An aromatic tyrosine, sitting just before a helix gives way to a loop, is the most distinctive residue of this site on an HTH arsR-type domain-containing protein from Desulfitibacter.

Target sequence: MNDLSRIKELEQVFKALSDVTRLKIVEMVSEKEMCVYDIFQKLNISQPAVSHHLKILKQAGLIVGRKKGKWVLYSINDNKRDFLKLIEWYQDNQELKTLSS

Starting minibinder: SEEEEFLLRIVVAALVALKQGIPEAHKALYAALEALARGDLEEVERYLERAIRIVRRADERARRGRYSERARRKIRNLLENLREIRRELRRMRR

The two are predicted to dock like this:
Amino acid sequence: MNDLSRIKELEQVFKALSDVTRLKIVEMVSEKEMCVYDIFQKLNISQPAVSHHLKILKQAGLIVGRKKGKWVLYSINDNKRDFLKLIEWYQDNQELKTLSS
Amino acid sequence: SEEEEFLLRIVVAALVALKQGIPEAHKALYAALEALARGDLEEVERYLERAIRIVRRADERARRGRYSERARRKIRNLLENLREIRRELRRMRR
């Protein structure tokens, strides 16, 4: 794999996060597992619209669904958890400019 | 890696711009990421400069407008971070 493949992967994740509603969904499911009903109750948009956003996030590998009885519970994909924590940390601490230097 | 950190800083800046309601800056930073994927650092700098101009104007509006103090701080921090990204990019191009 070359550097362009890695950048392309990050770009795909970024595209999925480039929507205000999808950012909110990621924040919500990073706190706890949620079913589609829980999510749409908090977002005040239609359930088909929520399902569309969840599909995009799932296809980008940001969230996973776990079946529990009749329900699908959505949560952060563990493979992406550290990446999402780093983004959240950067968003909250933008004054910390170059920690690696 | 240093390249991954540089990319991540631009990604974070773009997402902050979107969250703070500055979609023109988000669009410019999105284009910068696409240019970076092509290895075209000259274009990355051009789009980054555009984003800086847009966010500077948003910072000026936030000082005069009805923004919360928290929102004003986030816009100011975004502007400072974009200027640092520009300094990093210029160092990479030398």
């Amino acid at each position: 794999m070359n550097d362009l493949s890695r950048i392309k992967e990050l770009e795909q994740v970024f595209k999925a996060l480039s929507d205000v509603t999808r950012l909110k969904i990621v924040e919500m499911v990073s706190e706890k597992e949620m079913c589609v009903y829980d999510i749409f109750q908090k977002l005040n948009i239609s359930q088909p619209a929520v399902s569309h956003h969840l599909k995009i996030l799932k296809q980008a590998g940001l969230i996973v669904g776990r079946k529990k009885g009749k329900w699908v519970l959505y949560s952060i994909n563990d493979n992406k958890r550290d990446f999402l924590k780093l983004i959240e940390w950067y968003q909250d601490n933008q004054e910390l400019k170059t920690l690696s230097s | 890696s240093e390249e991954e950190e540089f990319l991540l800083r631009i990604v974070v800046a773009a997402l902050v711009a979107l969250k703070q309601g500055i979609p023109e800056a988000h669009k410019a930073l999105y284009a910068a990421l696409e240019a970076l994927a092509r290895g075209d650092l000259e274009e990355v700098e051009r789009y980054l400069e555009r984003a800086i101009r847009i966010v500077r104007r948003a910072d000026e509006r936030a000082r005069r407008g009805r923004y919360s103090e928290r929102a004003r701080r986030k816009i100011r921090n975004l502007l400072e971070n974009l200027r640092e990204i520009r300094r990093e990019l210029r160092r990479m191009r030398r």

That tyrosine is the target's Y90. All structures and outcomes here are computed, not measured. Mutations are always in the binder, and each trial is compared with the running best, initially the starting design, which has no reliably predicted pose.

## Trial 1: Two leucines

Problem: What does L8->F + L15->F do in helix 1?

Solution: It gives a predicted loss. Neither version docks reliably, so contacts cannot explain the difference.

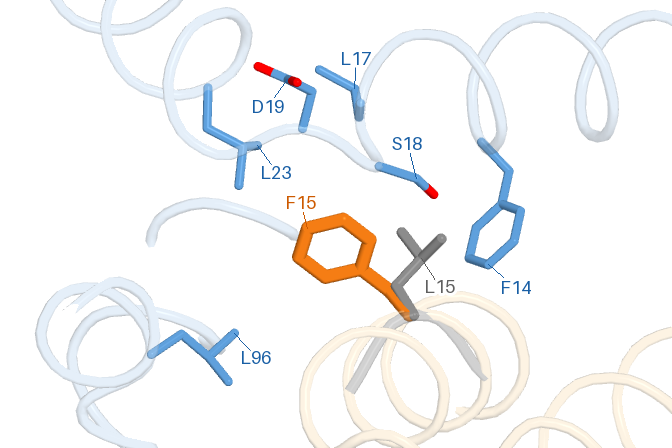
L15->F near target F14, L17 and L23, with the old binder overlaid on the new pose; close-ups show old side chains gray, new ones orange and target residues blue. These views use one predicted model apiece and draw its polar contacts as dashes; a bond that most other predictions lack is treated as absent in the text.

## Trial 2: Proline and aspartate

Problem: How does V12->P in helix 1 + N81->D in helix 4 fare?

Solution: Predicted affinity is essentially unchanged. Proline usually disrupts helices, but the pose remains too uncertain to interpret. The starting design stays.

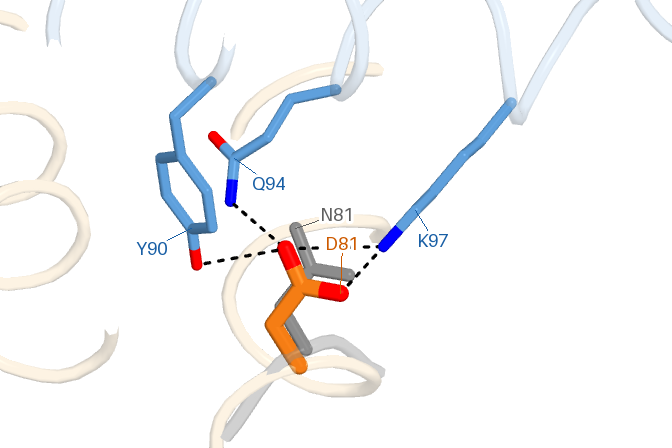
N81->D near target Y90, Q94 and K97.

## Trial 3: Two glutamates

Problem: What follows from E3->F in helix 1 + E34->Q in helix 2?

Solution: There is a large predicted gain, and this becomes the running best. A credible pose appears, with binder F3 against target I7, while binder Q34 finds no lasting partner. Added hydrophobic contact or reduced negative charge may help, but neither mutation is tested alone.

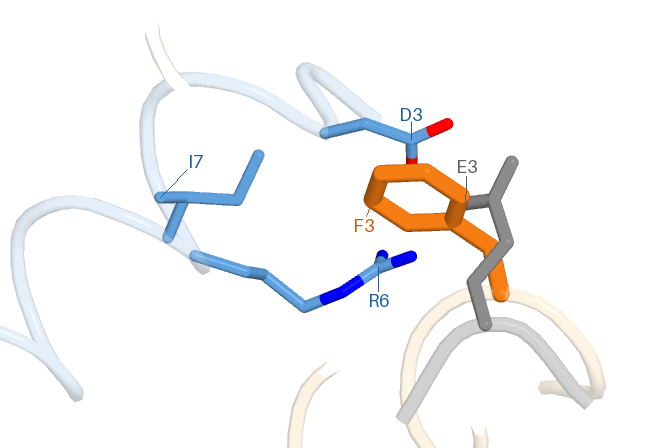
E3->F near target D3, R6 and I7.

## Trial 4: Two phenylalanines

Problem: What happens with L7->F in helix 1 + N77->F in helix 4?

Solution: The modelled interface deteriorates sharply. Binder F7 keeps target I7 and L10 and adds E11. Binder N77 had hydrogen-bonded to target Q94 and the backbone of Q91 and D92, whereas F77 only rests against T98. The pose shifts. Losing those bonds is a plausible cause, though the pair is not separated.

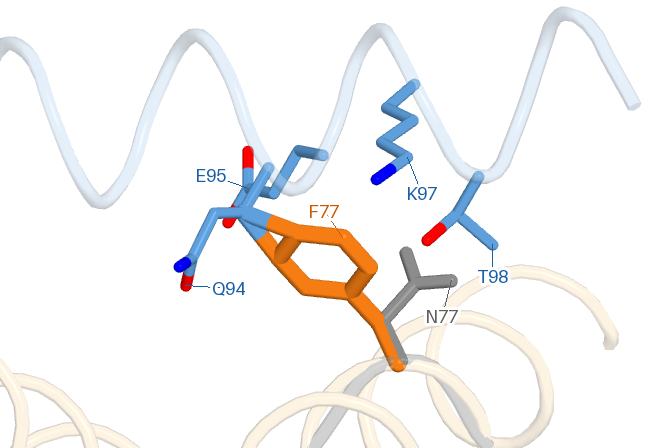
N77->F near target Q94 and T98, with the old binder overlaid on the new pose.

## Trial 5: Position 81

Problem: How does N81->S affect helix 4?

Solution: It is disfavored by the calculation. Both side chains touch target Y90, but serine hydrogen-bonds to Y90 instead of the N93 backbone. Binder N77 also loses its bond to target Q91. Asparagine's longer reach probably suits this loop better.

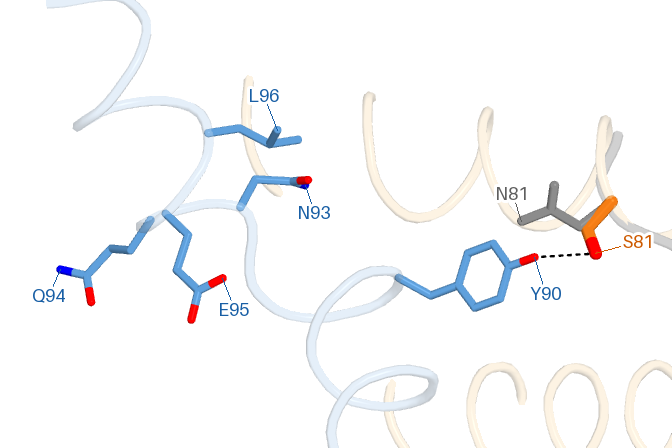
N81->S near target Y90, N93 and Q94.

## Trial 6: Position 38

Problem: What does the charge reversal R38->E do in helix 2?

Solution: Predicted affinity decreases greatly. The pose becomes unreliable, although binder R38 had no consistent target partner. Contacts do not explain this; the binder's fold or overall charge may be involved.

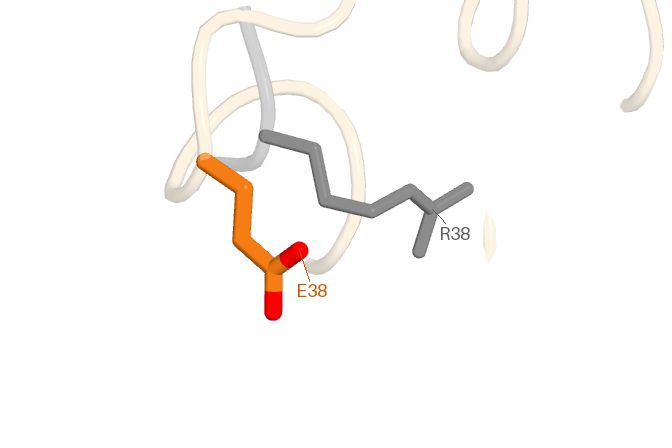
R38->E, with no target residue close enough to draw.

## Trial 7: Position 33

Problem: How does L33->Y change helix 2?

Solution: The modelled interface improves, and the mutation joins the running best. Leucine touched only target F14, while tyrosine also reaches E11. Its larger ring with a polar tip seems suited to this partly hydrophobic, partly charged surface.

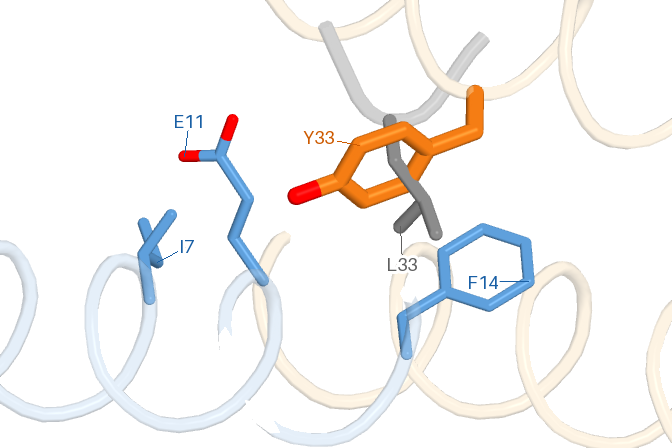
L33->Y near target I7, E11 and F14.

## Trial 8: Two valines

Problem: What comes of V12->A + V16->Y in helix 1?

Solution: The result is a poorer predicted binder. Both valines lay against target I87 and Y90, with V12 also touching L86 and V16 touching Q91. Binder A12 keeps I87 and gains a backbone hydrogen bond to Q91, while Y16 keeps only Q91. The pose shifts, suggesting a disturbed hydrophobic fit.

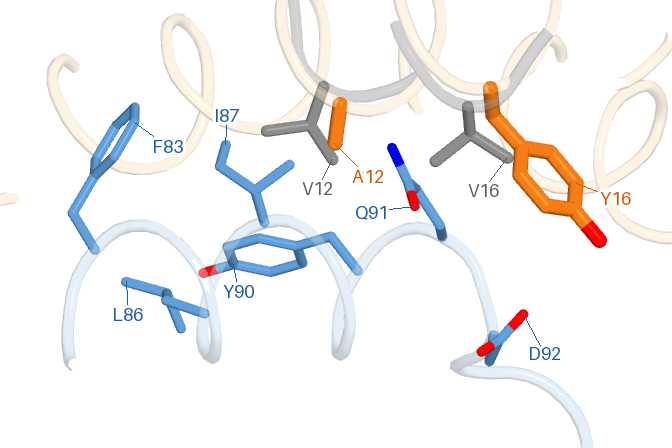
V12->A + V16->Y near target L86, I87, Y90 and Q91.

## Trial 9: Position 12

Problem: What does V12->A do alone?

Solution: Predicted affinity decreases. Alanine touches target Y90 and Q91 but gives up L86 and I87. The pose shifts, and binder L15 leaves target F83 and I87. A lone methyl group appears too small to hold helix 1 in place.

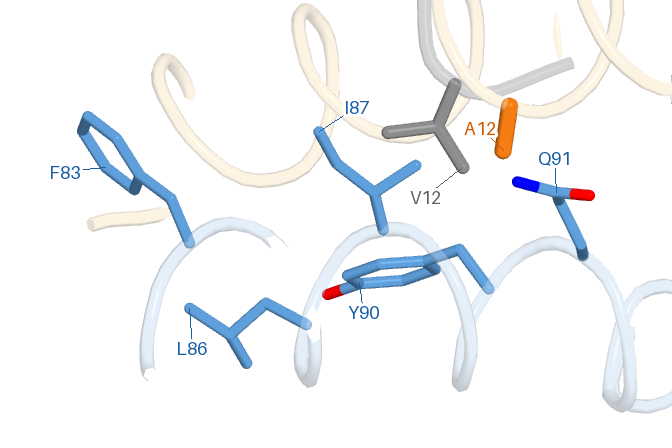
V12->A near target L86, I87, Y90 and Q91.

## Trial 10: Methionine and serine

Problem: How does E4->M in helix 1 + N81->S in helix 4 fare?

Solution: The pair brings a predicted loss. Binder M4 touches target R6 and I7, removing a like-charge approach to D3 but also a salt bridge to R6. Binder S81 again bonds to target Y90 instead of N93. Serine was already disfavored alone, so methionine's share is unclear.

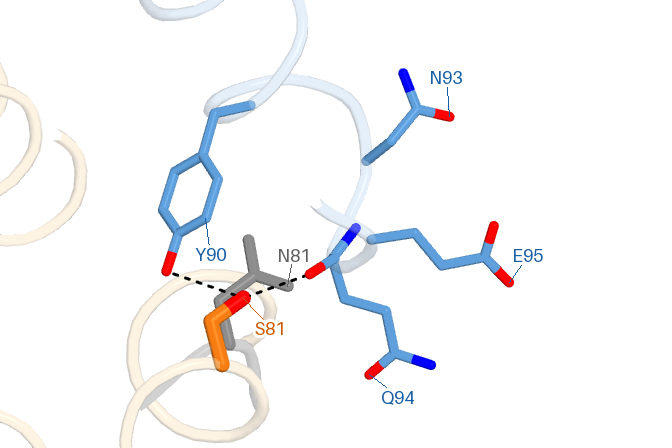
N81->S near target Y90, N93 and Q94.

## Trial 11: Methionine and tyrosine

Problem: What about E4->M + V16->Y, both in helix 1?

Solution: The calculation disfavors them. Binder M4 lies against target D3, R6 and I7 without the salt bridge, and binder Y16 keeps target Y90 and Q91 but loses I87. Binder K19 also loses its salt bridge to target E88. Either mutation could be responsible.

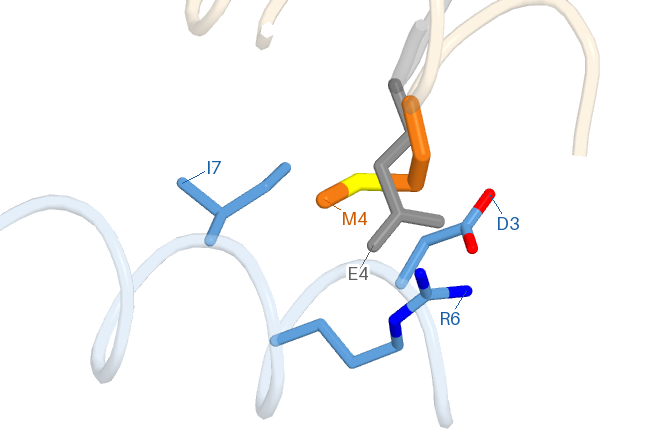
E4->M near target D3, R6 and I7.

## Trial 12: Positions 18 and 91

Problem: What results from L18->F in helix 1 + R91->L in helix 4?

Solution: The predicted loss is large. Binder F18 keeps leucine's partners, target S18, D19, V20 and L23, and binder position 91 has no stable contact either way. Elsewhere, binder Y33 leaves target F14 and the K19 salt bridge breaks. The ring may crowd its neighbours, but R91->L could also matter.

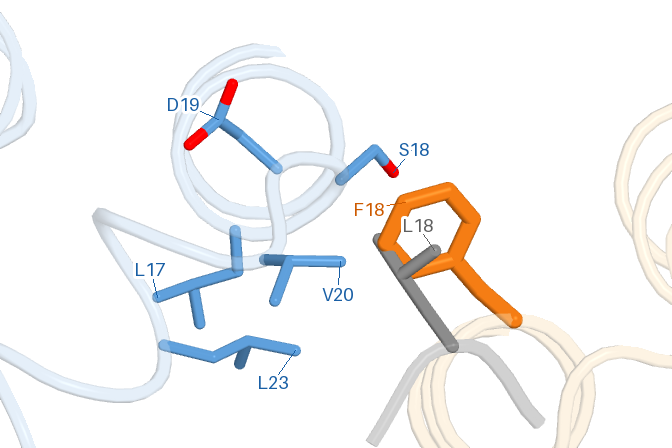
L18->F near target S18, D19, V20 and L23.

## Trial 13: Position 3

Problem: What does F3->L do in helix 1?

Solution: The calculation is indifferent, so F3 stays. In the running best, binder F3 no longer holds a consistent contact, and leucine merely grazes target I7. An aromatic ring seems unnecessary here.

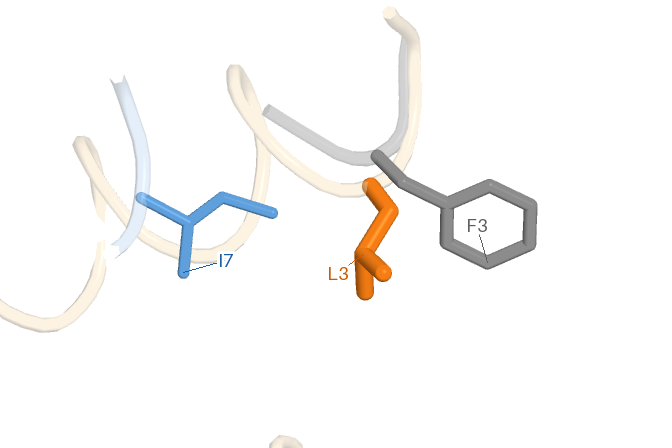
F3->L near target I7.

## Trial 14: Position 77

Problem: How does N77->E affect helix 4?

Solution: Predicted affinity falls steeply. Glutamate loses the hydrogen bonds to target Q91, D92 and Q94, finds no lasting replacement, and the pose shifts. Like phenylalanine, it lacks asparagine's amide donor, which probably anchors the target's helix end.

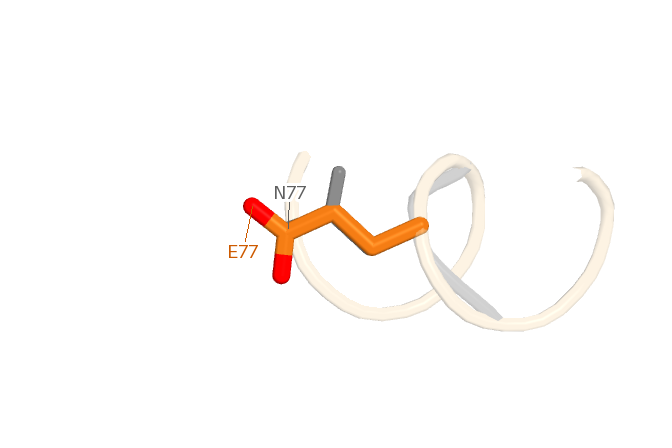
N77->E, with the old binder overlaid on the new pose and no target residue close enough to draw.

## Trial 15: Positions 11 and 12

Problem: What follows from V11->F + V12->I in helix 1?

Solution: This is a much poorer predicted binder. Binder F11 keeps target F14 and F83 but exchanges L10 for V13, while I12 retains valine's partners. Binder L7 and L8 also lose target L10. Crowding by the ring is plausible, though not isolated.

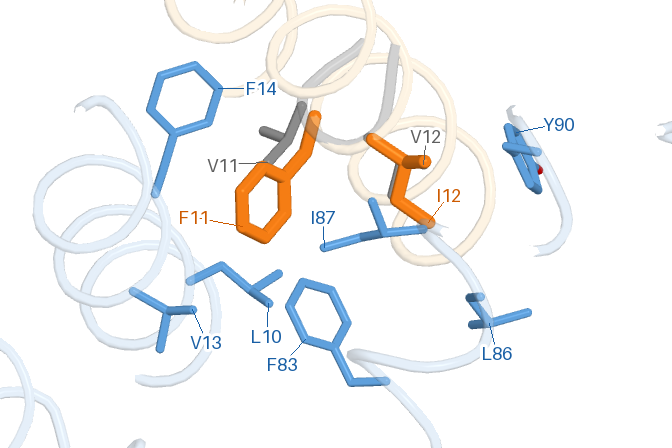
V11->F + V12->I near target L10, V13, F14, F83 and I87.

## Trial 16: Positions 70 and 84

Problem: What does R70->Y + E84->M do in helix 4?

Solution: The modelled interface is about as good as before, and the running best stands. Binder Y70 replaces a salt bridge to target D92 with a hydrogen bond, and binder M84 keeps target L96 and adds E95. These positions may be tolerant, or the effects may cancel.

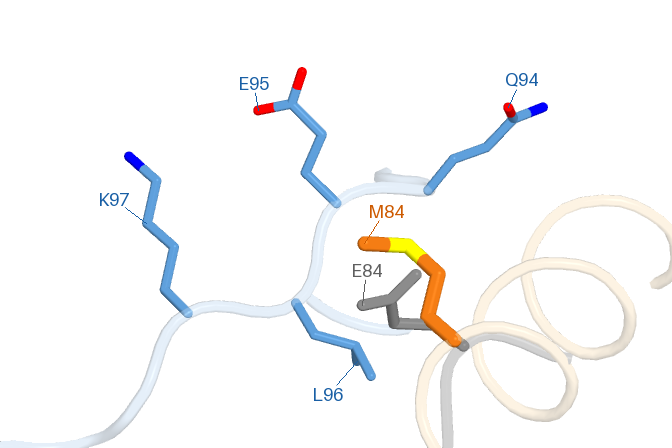
E84->M near target E95 and L96.

## What the target wants

The overall best comes from trial 7. It carries E3->F + L33->Y + E34->Q and is a far better predicted binder than the start, with a confidently modelled interface.

Final sequence: SEFEEFLLRIVVAALVALKQGIPEAHKALYAAYQALARGDLEEVERYLERAIRIVRRADERARRGRYSERARRKIRNLLENLREIRRELRRMRR

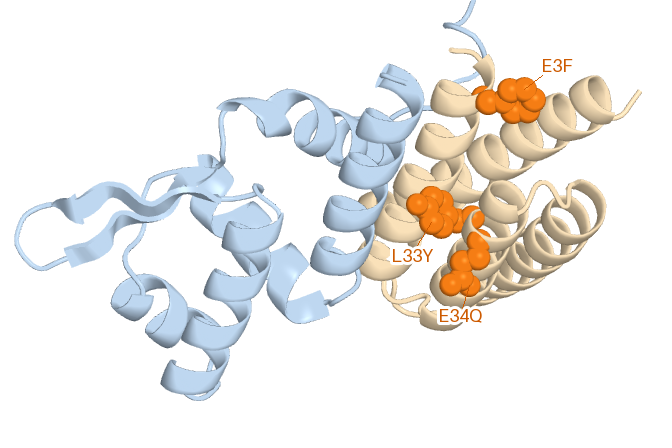
The final complex, target pale blue and binder pale orange, with side chains that differ from the start as orange spheres.

The predictions favor an aliphatic face on binder helix 1. L7, L8, V11, V12, L15 and V16 cover target L10, F14, F83, L86, I87 and Y90, while binder L18 meets target V20 and L23. Shrinking V12 is disfavored, as was every pair of mutations that put a ring on this face. On helix 2, however, tyrosine is favored at position 33, beside target E11 and F14.

Around this core, the predictions favor asparagines at binder positions 77 and 81, bonding to the target's Q91 to Q94 stretch. The best design also keeps salt bridges from binder E4 to target R6 and binder K19 to target E88. Binder positions 3, 70 and 84 look more permissive. The calculations argue against serine at 81 and against glutamate at 77 or 38, even though position 38 has no consistent contact with the target.